# Mutating a nanobody against a Gregarina niphandrodes C2 domain-containing protein

Target: MQLSVTIHSAAGFQKHTGLVDKTDIYVELQCGAQSWRTSVAKDAGSHGSFEETWTFEADPGLSEILIKACDAKHLQSDELLAQGKIHFDQRPGFFYTGEVALQDDKHGREPCIRMTIQCS

Starting nanobody, numbered sequentially like the target: EVQLVESGGGLVQTGDSLRLSCAASGSTSGIDVMAWFRQAPGKQRELVARVKKDGSTNYADFAKVRFTISRDTAKQTVYLQMSSLRPEDTAVYYCAVRSNPIRYWGQGTQVTVSS

This is the structural model for those sequences.
Amino acid sequence: MQLSVTIHSAAGFQKHTGLVDKTDIYVELQCGAQSWRTSVAKDAGSHGSFEETWTFEADPGLSEILIKACDAKHLQSDELLAQGKIHFDQRPGFFYTGEVALQDDKHGREPCIRMTIQCS
Amino acid sequence: EVQLVESGGGLVQTGDSLRLSCAASGSTSGIDVMAWFRQAPGKQRELVARVKKDGSTNYADFAKVRFTISRDTAKQTVYLQMSSLRPEDTAVYYCAVRSNPIRYWGQGTQVTVSS
């Protein structure tokens, strides 16, 4: 079944110092064996805008998208900032739009992603 | 669904203390994190502090010395003790809880600190 997943924005990655948003963020999605990521939103610690859509054929029976928010590094390995998951129903006409909370136990923040999921 | 009721805000003077309370009701068994955010006029909403079910806490740097978050898991209530309040602490303070993957928000309580 065709699935369209739009990542609208990310928020809540601001450092506890409250200093300038120097965190460059991208969002990685995984659904079964398929994966995708957004472009990098620069200086997006407090808020980053994407408005990027992933459209793919989901394998039958899948109902979960894994979400990772990452800090893009130029000359180092990227850092995982937060992660979560969201359930969807794989049926024609399924629609979700809203805020998905991500878990950040390493830095103790409460980040989120706004996203839309559509099945067709 | 989780409902959140905040209380304890108001108008105070520089140097005063306030204690904010937020009681969660409804489907509360899945709540992992309780938190306070604030939003000053024209600014983005920012995390003040969070507390997990195991009692561990995290604070924004501006809050580390002057504010204390605490949680009563039996009552599903989170508190924010604010001391040595300053005019820059003036904001709407929001209670939030995380019941993965959903975050629920309170309506907010105004804290105004006059000089």

All structures and binding outcomes here are predictions from modeled interfaces, not measurements.

## R to I at position 50, K to T at 52, R to F at 103

Problem: Binder R50 (CDR2) and R103 (CDR3) form salt bridges with target E110, R103 also with E99. Binder K52 grazes target D105. What do neutral replacements do?

Solution: Computed binding goes down sharply, with no reliable pose. Removing three positive charges probably suits this acidic surface poorly, though no mutation is isolated.

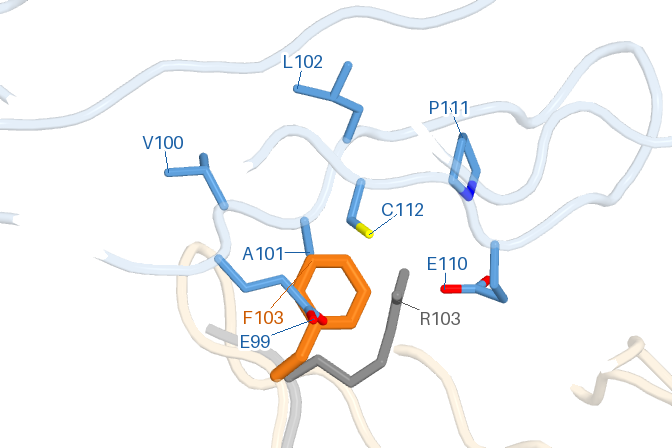
R to F at 103 appears near target E99 and E110, with old side chains gray, new ones orange and target residues blue. Only one of the repeated predictions is pictured each time, with dashes for its possible hydrogen bonds; the text goes by what most predictions agree on, which may be fewer bonds.

## N to D at position 58

Problem: Binder N58 (CDR2) rests against target G108. How does an acid fare?

Solution: Predicted affinity is much lower, and the placement is uncertain. The target's acidic loop may repel the added charge.

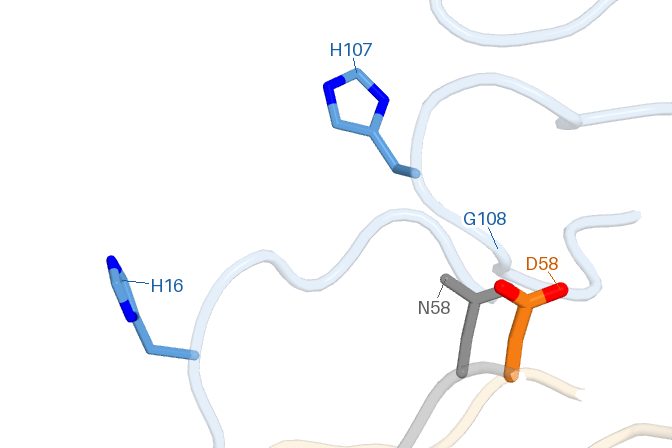
N to D at 58 appears near target G108.

## P to E at position 101

Problem: Binder P101 (CDR3) makes a backbone hydrogen bond with target A101. What does glutamate change?

Solution: Computed binding goes up, making this candidate the baseline. The bond persists and glutamate packs against target K85. Binder I102 reaches target Y96, while R103 trades its salt bridge with target E99 for a backbone bond. Releasing proline's constraint may help CDR3 settle along the target strand.

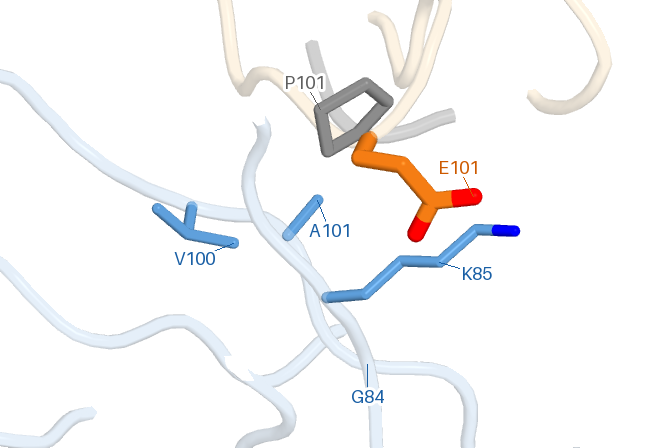
P to E at 101 appears near target K85 and A101.

## E to V at position 101

Problem: Binder E101 touches target K85 and A101. Can valine substitute?

Solution: Predicted affinity is far lower, without a dependable pose. A branched, nonpolar side chain may fit poorly beside that lysine.

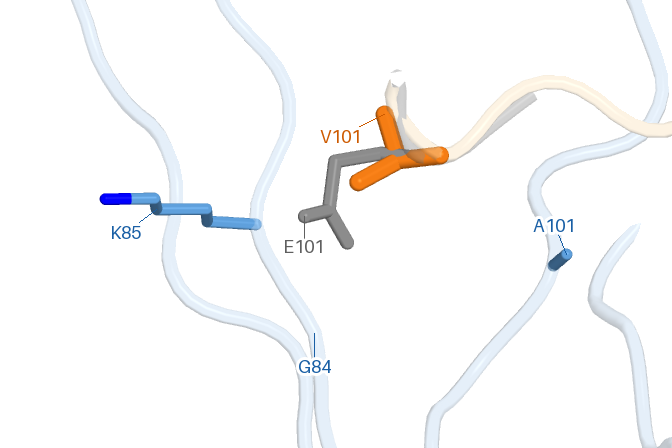
E to V at 101 appears near target K85.

## Y to R at position 59, E to A at 101, I to L at 102

Problem: Binder Y59 (CDR2) hydrogen-bonds through its backbone to target H16. Binder E101 and I102 meet target K85 and Y96, respectively. What follows?

Solution: Computed binding goes down steeply. Leucine adds target V100, but alanine loses K85, and both arginine and binder D61 lack bonds to H16. Those losses probably outweigh the added packing.

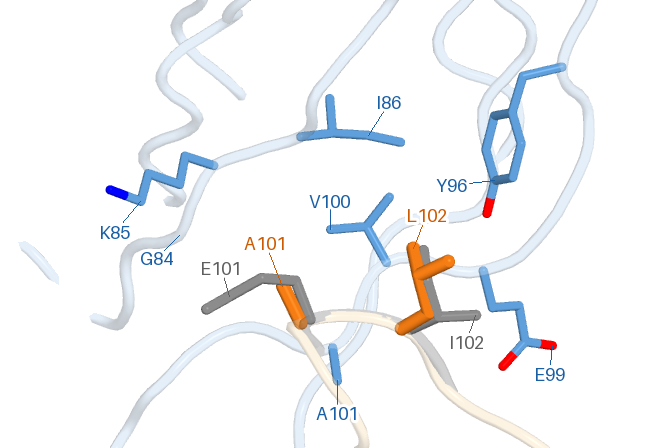
I to L at 102 and E to A at 101 appear near target Y96 and K85.

## D to S at position 32, E to N at 101, R to M at 103

Problem: Binder D32 (CDR1) has no stable contact, E101 meets target K85, and R103 engages target E99 and E110. How does this candidate compare?

Solution: Predicted affinity is much lower, with no trustworthy pose. Methionine cannot form a salt bridge with E110, one possible cause among three mutations.

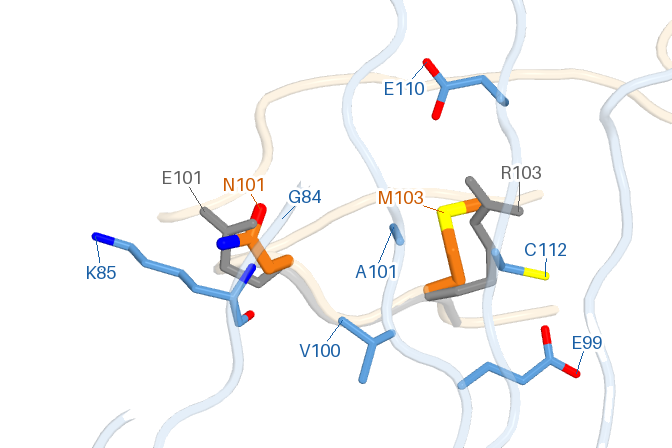
R to M at 103 and E to N at 101 appear near target E110 and K85.

## N to T at position 58, I to R at 102, R to N at 103

Problem: These binder residues touch target G108, Y96 and the E99/E110 pair, respectively. Does shifting the arginine matter?

Solution: Computed binding goes down heavily, and the pose is unresolved. Arginine at 102 may be unable to replace the charge at 103, though any mutation could contribute.

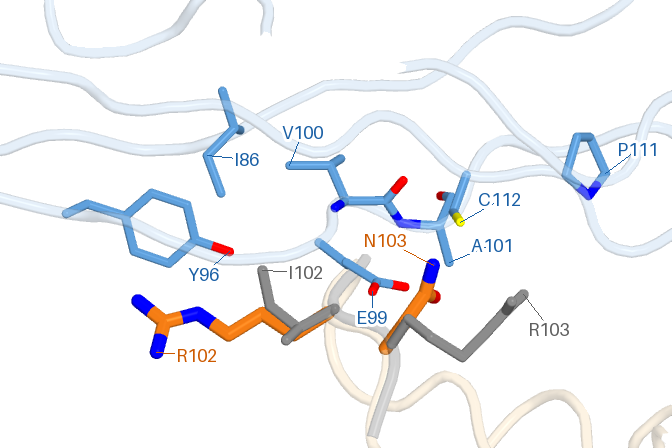
R to N at 103 and I to R at 102 appear near target E99 and Y96.

## S to T at position 56, S to N at 99, E to N at 101

Problem: Binder S56 (CDR2) and S99 (CDR3) lack stable contacts, while E101 meets target K85 and A101. What happens?

Solution: Predicted affinity is higher, and all three mutations enter the baseline. Binder N101 keeps both contacts, so a negative charge seems unnecessary there. The other two still make no lasting contact, leaving the gain unexplained.

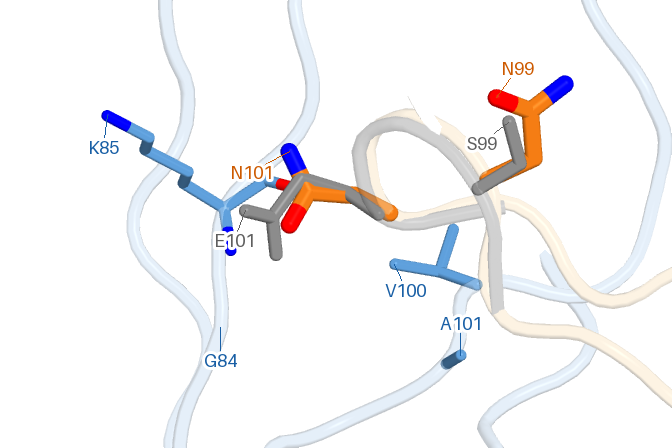
E to N at 101 and S to N at 99 appear with target K85 and A101.

## R to F at position 50

Problem: Binder R50 now forms salt bridges with target D105 and E110. Can a ring serve?

Solution: Computed binding goes down drastically, with no credible pose. Phenylalanine likely leaves both acids without this charge partner.

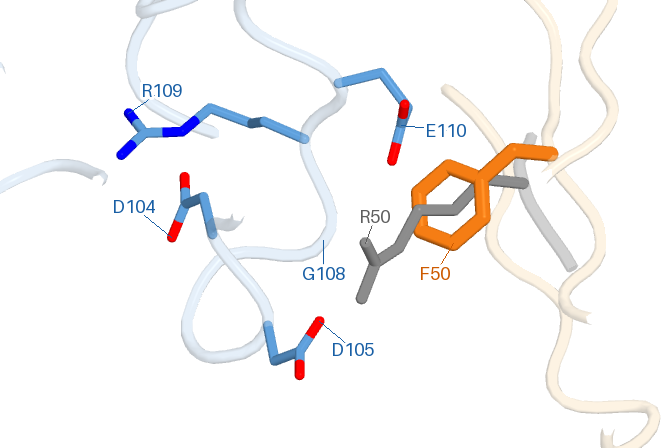
R to F at 50 appears near target D105 and E110.

## N to I at position 101

Problem: Binder N101 lies against target K85 and bonds to A101. What about isoleucine?

Solution: Predicted affinity is far lower, and the model finds no convincing placement. Like valine, isoleucine branches near the backbone and may crowd this site.

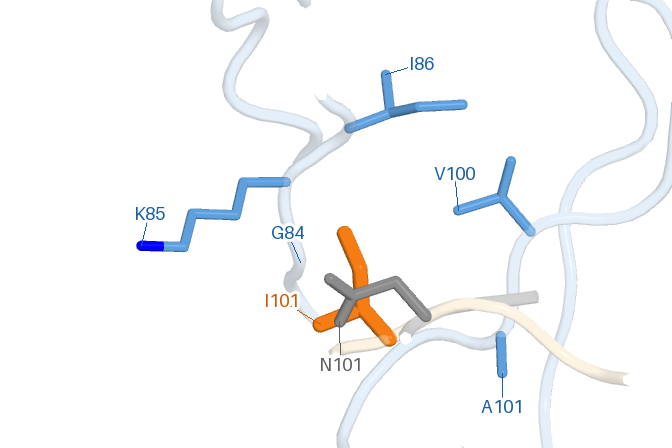
N to I at 101 appears near target K85 and A101.

## V to I at position 33

Problem: Binder V33 (CDR1) packs against target E110. What does one more carbon do?

Solution: Computed binding goes down substantially. Isoleucine still touches E110, but binder R98 loses its salt bridge there, suggesting that extra bulk disturbs the charge network.

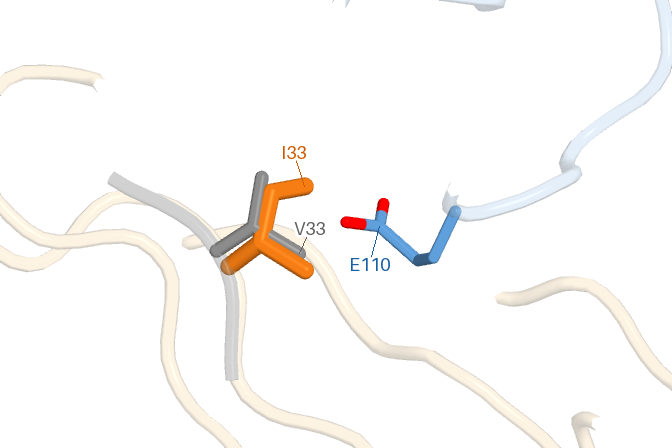
V to I at 33 appears beside target E110.

## N to R at position 58, Y to P at 59, R to G at 103

Problem: These binder residues contact target G108, H16 and E99/A101/E110, respectively. How does the candidate fare?

Solution: Predicted affinity is much lower, and the pose is doubtful. Glycine removes a charge and proline a backbone hydrogen-bond donor, but their effects cannot be separated from arginine's.

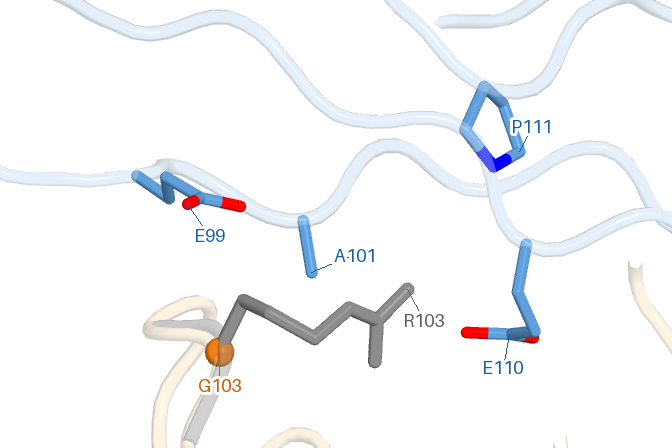
R to G at 103 appears near target E99 and E110.

## R to K at position 50, Y to F at 59, I to N at 102

Problem: Binder R50 pairs with target D105 and E110, Y59 with H16, and I102 with Y96. What changes?

Solution: Computed binding goes down. Asparagine hydrogen-bonds to Y96 and lysine retains E110, but lysine's D105 bridge is missing, as are the H16 bonds from binder positions 59 and 61. Either loss could contribute.

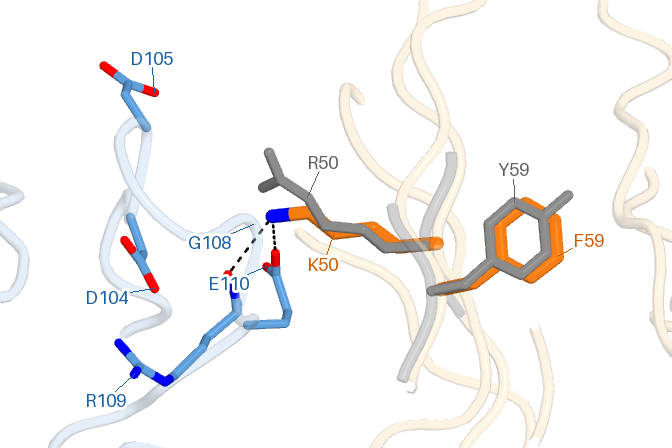
R to K at 50 and Y to F at 59 appear with target D105 and E110.

## N to V at position 101

Problem: Binder N101 contacts target K85 and A101. How does valine behave in this baseline?

Solution: Again, predicted affinity is far lower. The backbone bond survives, but K85 packing disappears, along with binder R98's bridge to target E110. Branching may shift CDR3.

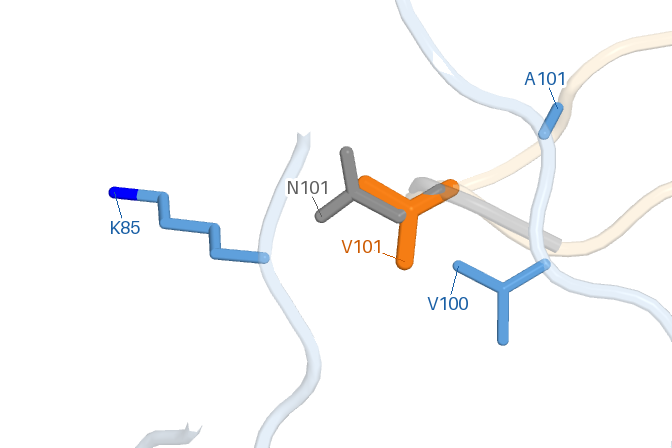
N to V at 101 appears near target K85 and A101.

## K to Y at position 52

Problem: Binder K52 (CDR2) now forms a salt bridge with target D105. What does tyrosine do?

Solution: Computed binding goes down sharply, leaving no reliable pose. Lost charge pairing or added bulk may be responsible.

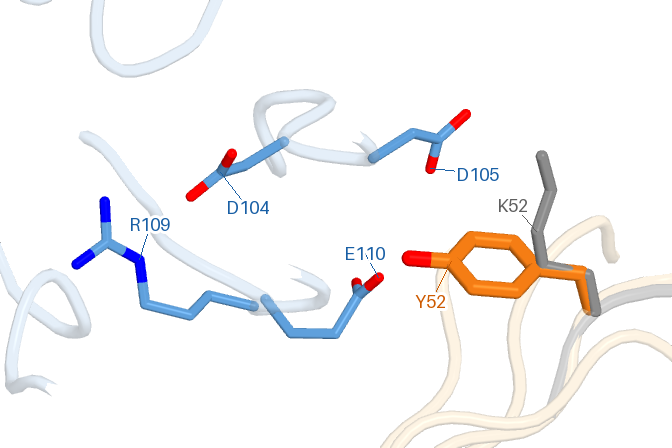
K to Y at 52 appears near target D105.

## K to N at position 52, Y to N at 59, N to W at 101

Problem: These binder residues contact target D105, H16 and K85/A101, respectively. What is the net effect?

Solution: Predicted affinity is lower. Tryptophan adds packing against target G84 and Q103, but binder N52 only brushes D105, and positions 59 and 61 release H16. The CDR2 mutations may therefore cost more than tryptophan offers.

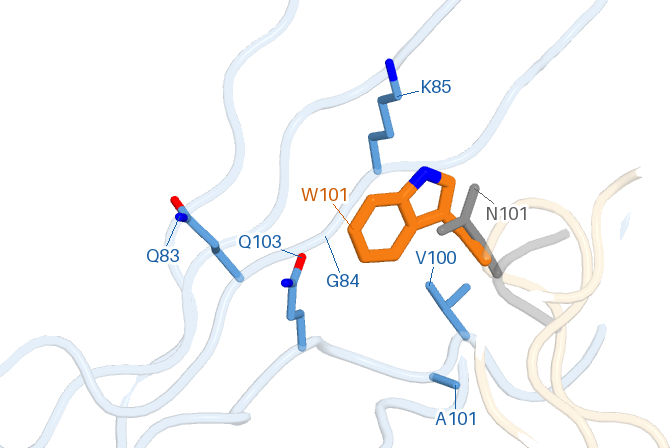
N to W at 101 appears near target G84, K85 and Q103.

## Y to L at position 59

Problem: Binder Y59 bonds to target H16 through its backbone. Does its side chain matter?

Solution: Computed binding goes down. The bond vanishes, and binder D61 loses its H16 bond and its contact with target T17. Tyrosine may hold this segment in position, since even phenylalanine accompanied the same losses.

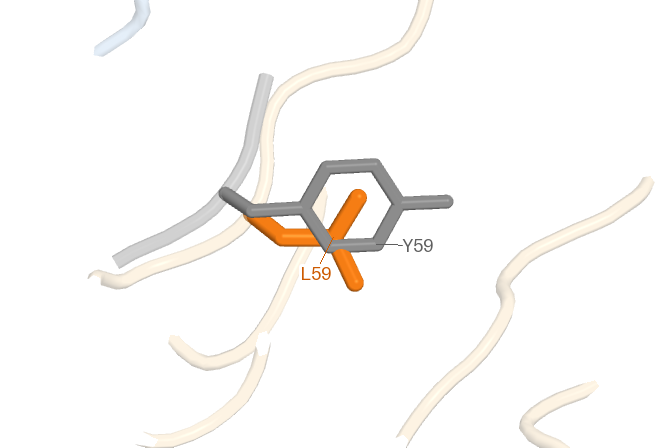
Y to L at 59 appears with no target residue close enough to draw.

## Y to F at position 59, R to N at 98, I to P at 102

Problem: Binder Y59 bonds to target H16, R98 (CDR3) forms a salt bridge with target E110, and I102 meets target Y96. What results?

Solution: Predicted affinity is much lower. Asparagine offers E110 only a hydrogen bond, proline touches target I86 instead of Y96, and the H16 bonds disappear. These changes plausibly add up.

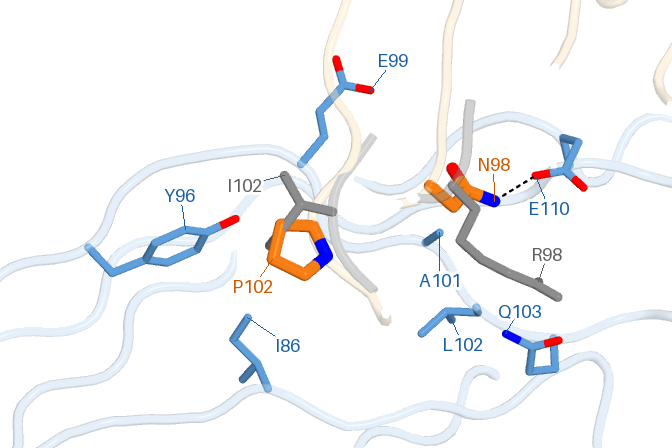
R to N at 98 and I to P at 102 appear near target E110, Y96 and I86.

## What the predictions favor

The best design carries S to T at position 56, S to N at 99 and P to N at 101. Its predicted affinity is far higher than the start's, with a moderately confident interface.

Final sequence: EVQLVESGGGLVQTGDSLRLSCAASGSTSGIDVMAWFRQAPGKQRELVARVKKDGTTNYADFAKVRFTISRDTAKQTVYLQMSSLRPEDTAVYYCAVRNNNIRYWGQGTQVTVSS

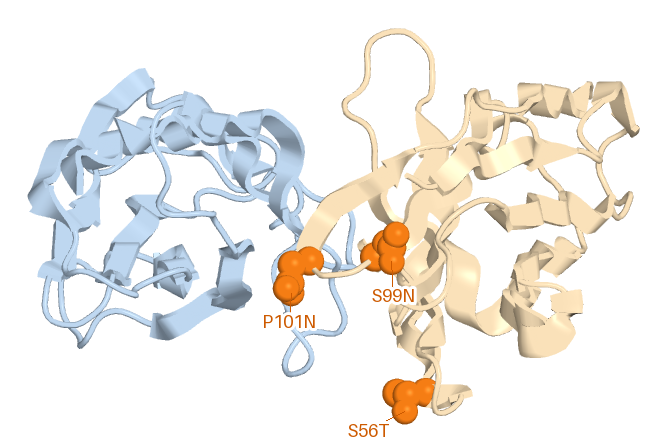
The final complex shows the target pale blue, the binder pale orange and changed side chains as orange spheres.

The predictions favor positive charge facing the target's acidic loop: binder R50, R98 and R103 around target E110, and R50 and K52 at target D105. Evidence for R98 and R103 comes only from combined mutations. Nearby, compact V33 and neutral N58 are preferred.

Along the target strand, binder position 101 favors asparagine or glutamate, packing against target K85 while bonding through the backbone to A101. Binder I102 supplies nonpolar contact with target Y96, and Y59 appears to support the bonds to target H16.

The models argue against removing those positive charges, enlarging V33, replacing Y59, or placing aspartate at 58 or valine or isoleucine at 101.